Nanobody substitutions against a Rothia pyridoxamine 5'-phosphate oxidase family protein

The target is a pyridoxamine 5'-phosphate oxidase family protein from Rothia, possibly a single domain of it: MKEGTQSPLTELDEQTCLRLLNNHSIGRLASSLGNKIDLFAVRYVIHKGKIYFQTKPGDTFSSIVVTRKVAFEIDEARFDSVKQVTVYGTAHWYPYDVDIDTELLEEARVASADVMHWVEITPEKVSGRELKLR

The starting binder is a nanobody, numbered sequentially along its chain: DVQLVESGGGLVQPGGSLRLSCAASGDTFNINRMGWYRQAPGKQRELVATIARDGITFYADSVKGRFTISRDNAKNTVYLQMNSLRPEDTAVYYCNARVLNWYEPTTRYWGQGTLVTVSS

A model of the two together, with the target as the first chain:
Amino acid sequence: MKEGTQSPLTELDEQTCLRLLNNHSIGRLASSLGNKIDLFAVRYVIHKGKIYFQTKPGDTFSSIVVTRKVAFEIDEARFDSVKQVTVYGTAHWYPYDVDIDTELLEEARVASADVMHWVEITPEKVSGRELKLR
Amino acid sequence: DVQLVESGGGLVQPGGSLRLSCAASGDTFNINRMGWYRQAPGKQRELVATIARDGITFYADSVKGRFTISRDNAKNTVYLQMNSLRPEDTAVYYCNARVLNWYEPTTRYWGQGTLVTVSS
Repeated sequence: MKEGTQSPLTELDEQTCLRLLNNHSIGRLASSLGNKIDLFAVRYVIHKGKIYFQTKPGDTFSSIVVTRKVAFEIDEARFDSVKQVTVYGTAHWYPYDVDIDTELLEEARVASADVMHWVEITPEKVSGRELKLR
Repeated sequence: DVQLVESGGGLVQPGGSLRLSCAASGDTFNINRMGWYRQAPGKQRELVATIARDGITFYADSVKGRFTISRDNAKNTVYLQMNSLRPEDTAVYYCNARVLNWYEPTTRYWGQGTLVTVSS
């Protein structure tokens, strides 16, 4: 029943995963609270082994530091393949600026009149996959 | 090791346009970000615009809608198209390249700068 024996899906090594994370600027954060799963896109920066971005706080995040297990994902699509990197880790939501280079703060800052939180992800596991399309 | 050479600066009237270029040479494969900073007399150097290897751009609020950064990967060159120039845009413009490292500090390279003067 199976057509062919070659898997179109291969694992990427860690060094490739980290290089992809360095080369991109847009990712997706997945997190959960109770039975609710959130998934949304963010503009991120890398600093000293951690991932940073701004987001609007939810109802429960307004004034406290929140800690959650999260998944963070990026991809790179080409004509004949897609590479994907997933970072599993612990995220902290801070209601104040994080201590990273000023230029990184400005690159990741979201232009908004609303109060914004900084999210800091400490990676615990990094994995990557390449899917051949042709 | 990376070398950056800027060009395209000059004197222009308010409302005019200039296009800056920055050619990168050397170990350019690992450059993750390129961009432009500027420094007016008596002021600190400030970020103007950046472009990541994935093509995503950032602009300082003071230049949004007037400046456009772009990259020619084949020539390892970035451009800054500056339109609707104002006297407050007068500064020395510096090209910057960054090699983002996961665990190591970011490595930064700078050009020598090119002067832009906006004056009647």

All structures and binding outcomes here are predictions from modeled interfaces, not measurements.

The first mutant pairs D54→A in the binder's CDR2 with N101→Y in CDR3. It scores far below the starting design, and the model cannot place it reliably. D54 normally lies against target H24 and hydrogen-bonds to the backbones of N23 and S25, whereas binder N101 only grazes N22. Losing the polar aspartate is a plausible cause, though the added tyrosine may also matter.

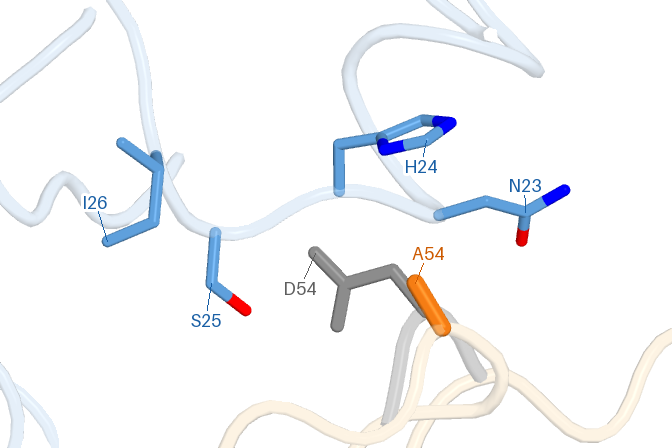
D54→A near target N23, H24 and S25, overlaid on the earlier pose, with the old side chain gray, the new one orange and target residues blue. Only one of the repeated predictions is pictured each time, with dashes for its possible hydrogen bonds; only those that persist from model to model count as bonds in the text.

With F58→W in CDR2, predicted binding is improved. Phenylalanine rests on target helix residues E106 and E107. The larger indole keeps both, reaches target R43 and adds a hydrogen bond to the E106 backbone, so its breadth and ring NH probably both help. This mutant becomes the current lead.

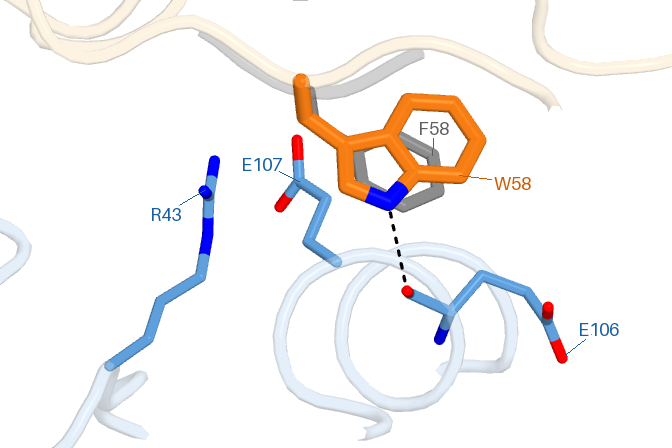
F58→W beside target R43, E106 and E107.

R33→S in CDR1, together with T106→R in CDR3, scores far below the current lead and leaves the binding position uncertain. R33 donates hydrogen bonds to the target backbone at N22 and H24, a reach that serine probably lacks. Binder T106 only brushes target D101, but the two effects cannot be separated.

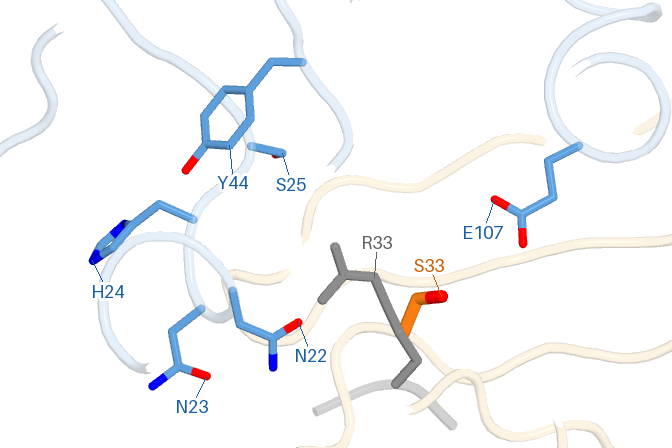
R33→S near target N22, H24 and E107.

Combining F29→S in CDR1 with R108→P in CDR3 reduces predicted binding. F29 gives up its packing on target R19, and R108 its salt bridges to target D101 and E103. Neither replacement holds a contact, and a new bridge from binder R33 to target E107 evidently does not make up the loss.

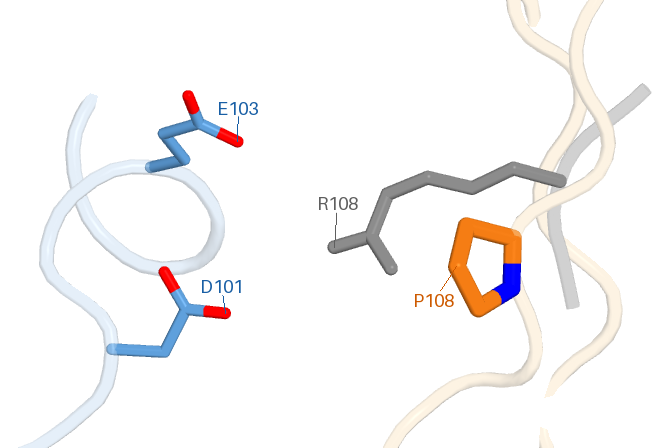
R108→P near target D101 and E103.

R108→G on its own also scores below the current lead. Glycine has no side chain to offer target D101 and E103. The R33 bridge to target E107 appears again, but leaving the acidic pair without a partner at binder position 108 seems costly in itself.

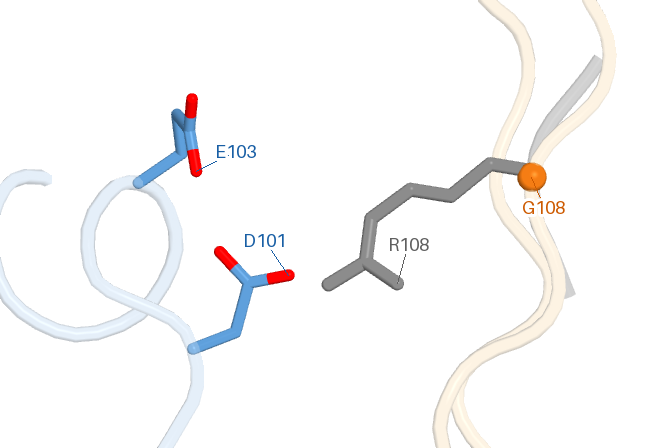
R108→G near target D101 and E103.

The next mutant carries W58→F in CDR2 and R98→E, Y103→E and R108→K in CDR3. Predicted binding is greatly reduced, with no dependable placement. Binder R98 normally forms a salt bridge with target E107, so glutamate here would likely be repelled. The mutant also removes the helpful tryptophan, replaces the ring that rests on target L18 and shortens the basic side chain facing target D101 and E103.

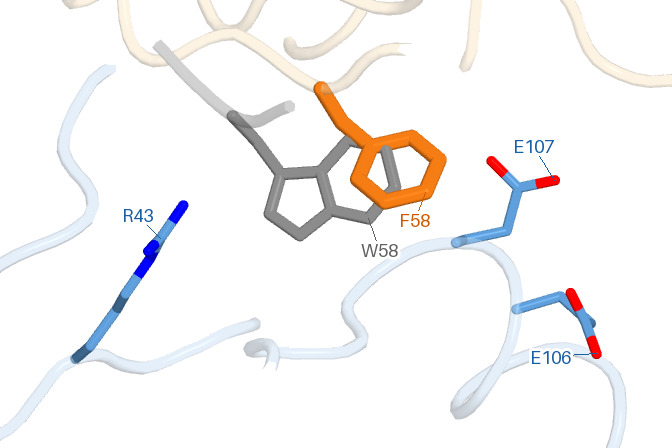
W58→F beside target R43, E106 and E107.

T50→S, D54→N and T57→R in CDR2, plus T106→K in CDR3, put the design far below the current lead. No convincing complex emerges. In the lead, T50 hydrogen-bonds to target E107, D54 holds target N23 to S25, and the T57 backbone bonds to target R43. An arginine beside R43 could be repelled, but no single substitution can be blamed.

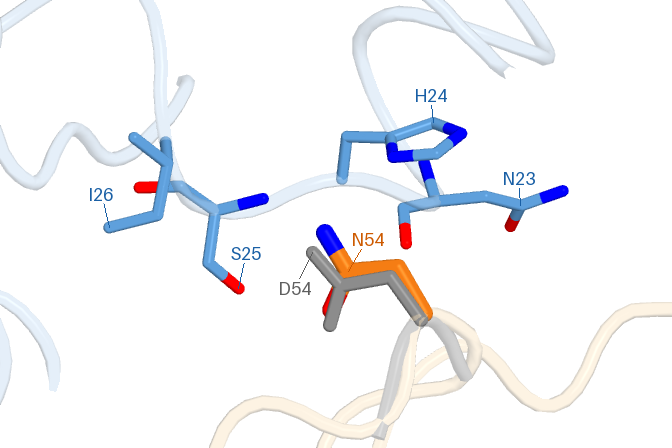
D54→N near target N23, H24 and S25, overlaid on the earlier pose.

For D54→S in CDR2 with R98→H, Y103→Q and R108→K in CDR3, predicted binding is again sharply reduced and the pose unresolved. Histidine is shorter than arginine and mostly neutral, so it is unlikely to keep the salt bridge to target E107. The binder's contacts with target S25 and L18 are put at risk at the same time.

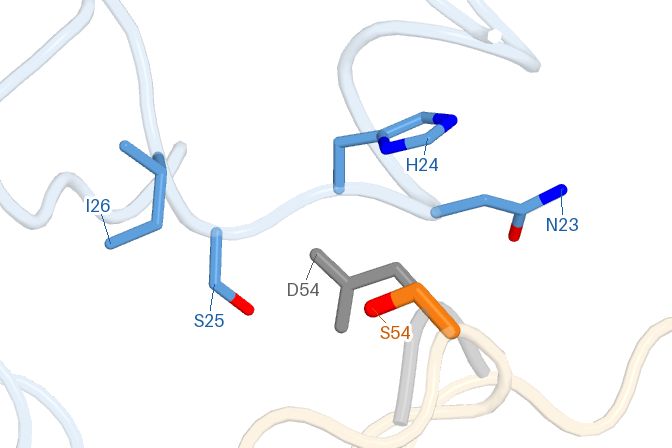
D54→S near target N23, H24 and S25, overlaid on the earlier pose.

A mutant with R33→F in CDR1, W58→F in CDR2, and R98→E and T106→S in CDR3 scores far below the current lead, without settling on the target. Phenylalanine cannot supply R33's hydrogen bonds to target N22 and H24. The charge reversal at binder position 98 and the smaller ring at 58 probably add to the damage around target E107.

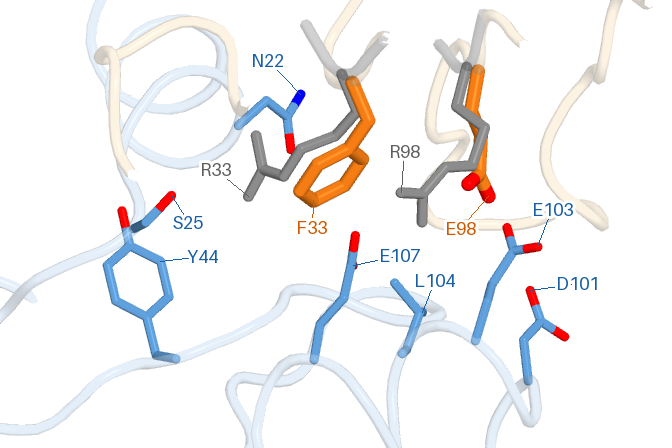
R33→F and R98→E near target N22, E103 and E107, overlaid on the earlier pose.

R33→Q in CDR1, I56→Y and T57→Q in CDR2, and W102→Y in CDR3 together reduce predicted binding greatly. The docking is again uncertain. W102 normally sits in a hydrophobic patch formed by target L18, L21, I46, G49, I51 and P123, which a smaller, more polar tyrosine may fill poorly. The other substitutions alter the binder's contacts along target N22 to I26 and at R43, so the cause remains open.

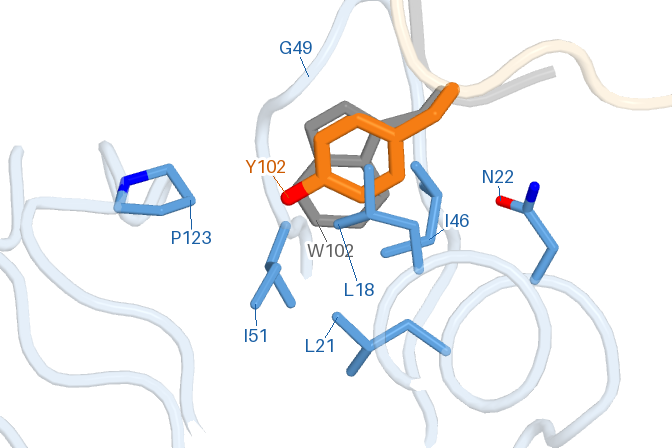
W102→Y among target L18, L21, I46, G49, I51 and P123.

L100→T with P105→G, both in CDR3, scores above the current lead and replaces it. T100 keeps the backbone hydrogen bond to target N22 and also packs against that residue. G105 only skims target K48, though removing proline may let the loop relax. Binder R33 loses its bonds to target N22 and H24, so the contacts do not fully explain the gain.

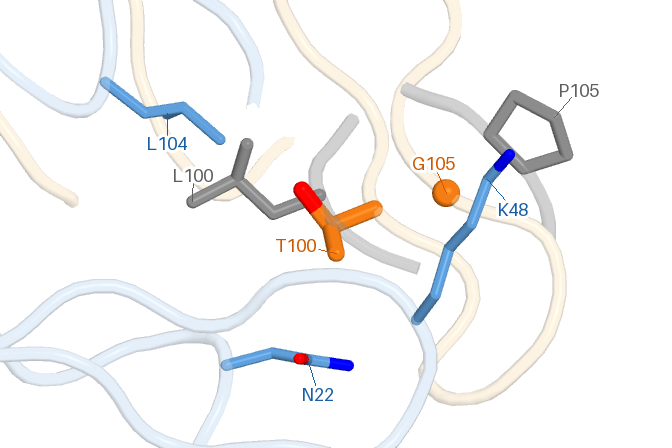
L100→T and P105→G near target N22 and K48.

The next set is F29→S in CDR1, T50→I in CDR2, and N101→D and R108→Y in CDR3. Predicted binding is improved, and all four carry forward into the current lead. I50 packs on target E107, which threonine was only grazing. Y108 trades salt bridges for packing on target D101 and E103 and a hydrogen bond to D101, suggesting that this site needs no positive charge. Binder R33 regains its bonds to the target backbone, while binder S29 and D101 make no lasting contact. The credit cannot be divided among the four.

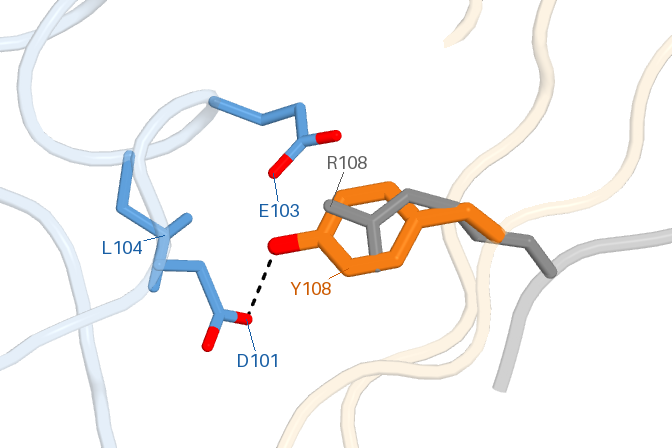
R108→Y beside target D101, E103 and L104.

I50→T and A52→P in CDR2, with E104→D and Y108→I in CDR3, score far below the current lead. I108 rests on target L104 instead of engaging D101 and E103, and binder R98 also lets go of target E103. T50 still touches target E107, P52 packs on target S25, and binder D104 stays marginal. A weaker hold on the acidic pair is a likely contributor, though it is not isolated here.

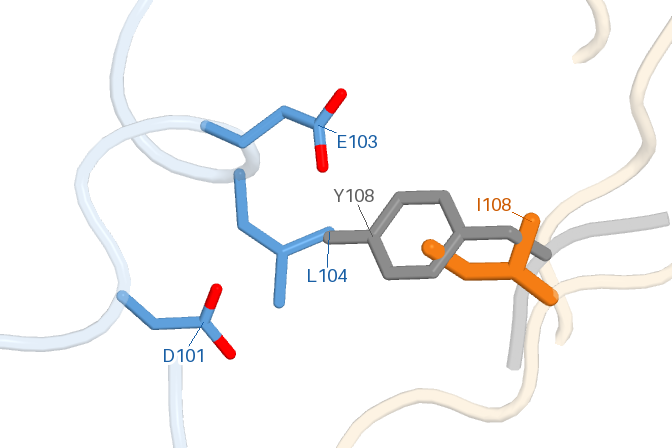
Y108→I near target D101, E103 and L104.

Predicted binding is reduced by T100→D in CDR3. Aspartate keeps the backbone bond and packing at target N22 but loses threonine's contact with target I46. A charge probably suits this hydrophobic neighbor poorly. Farther away, binder W58 and R98 lose their hydrogen bonds to the backbone of the target's acidic helix.

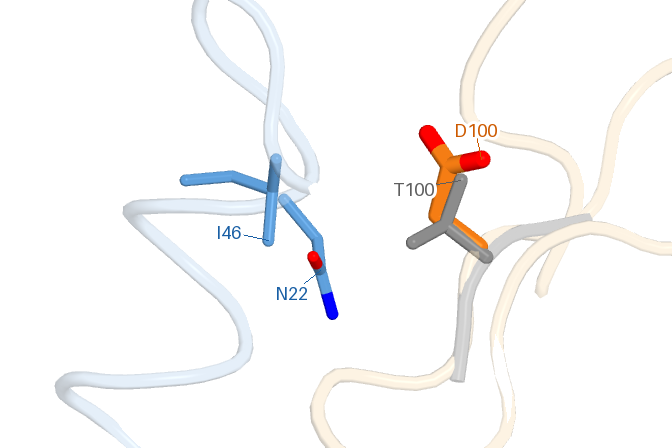
T100→D beside target N22 and I46.

I50→K in CDR2 scores below the current lead. Lysine forms salt bridges with target E103 and E107, but binder R33 stops packing on E107, L47 leaves target E106, and D54 loses its backbone bond to target N23. Binder R33 and R98 already lie near these acids, so another long cation may disturb more than it adds.

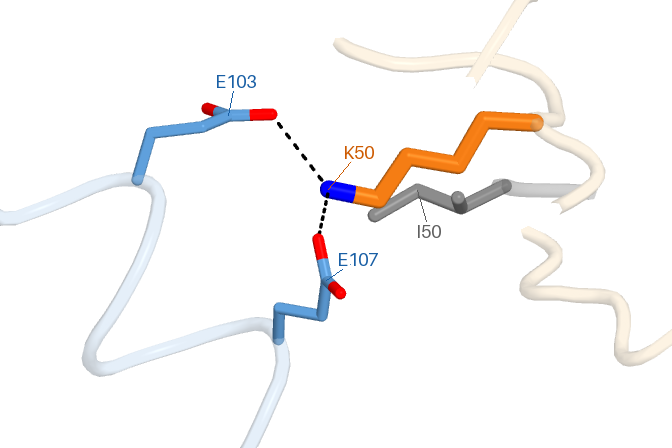
I50→K beside target E103 and E107.

The best design overall carries F29→S, T50→I, F58→W, L100→T, N101→D, P105→G and R108→Y. It scores far above the starting design, and its interface is modeled with confidence: DVQLVESGGGLVQPGGSLRLSCAASGDTSNINRMGWYRQAPGKQRELVAIIARDGITWYADSVKGRFTISRDNAKNTVYLQMNSLRPEDTAVYYCNARVTDWYEGTTYYWGQGTLVTVSS

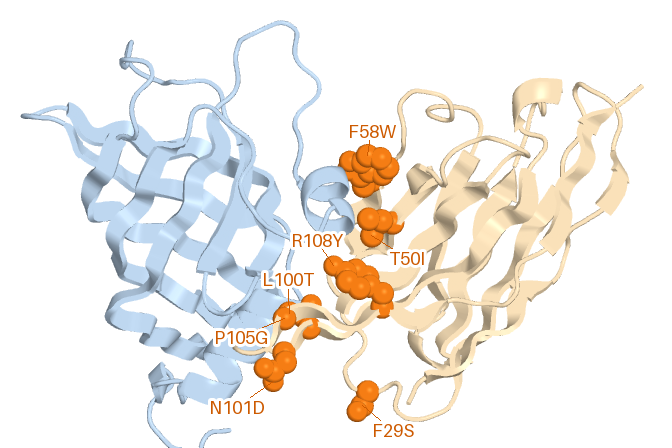
The final complex, with the target pale blue, the binder pale orange and side chains that differ from the start as orange spheres.

The predictions favor a binder that holds three parts of this target. Along target N22 to S25, they favor hydrogen bonding from binder N32, R33 and D54, with a small, uncharged T100 packed against target N22 and I46. On the hydrophobic patch around target L18, L21, I46 and P123, they favor the aromatic W102, with binder Y103 also resting on L18. The support for keeping R33, D54, R98 and W102 comes from their contacts and from combined substitutions, since none is changed alone, and N32 is never varied.

On the acidic stretch from target D101 to E107, the predictions favor a mix of charge and packing. Binder R33, R98 and framework R45 supply salt bridges, I50 lies on target E107, and W58 spans target R43 and the helix backbone. Binder position 108 fares best with a long side chain that can hydrogen-bond to target D101, such as tyrosine or arginine. The predictions disfavor stripping that side chain away, placing an acid at binder position 98 or 100, and adding a lysine at 50, even though it makes new salt bridges.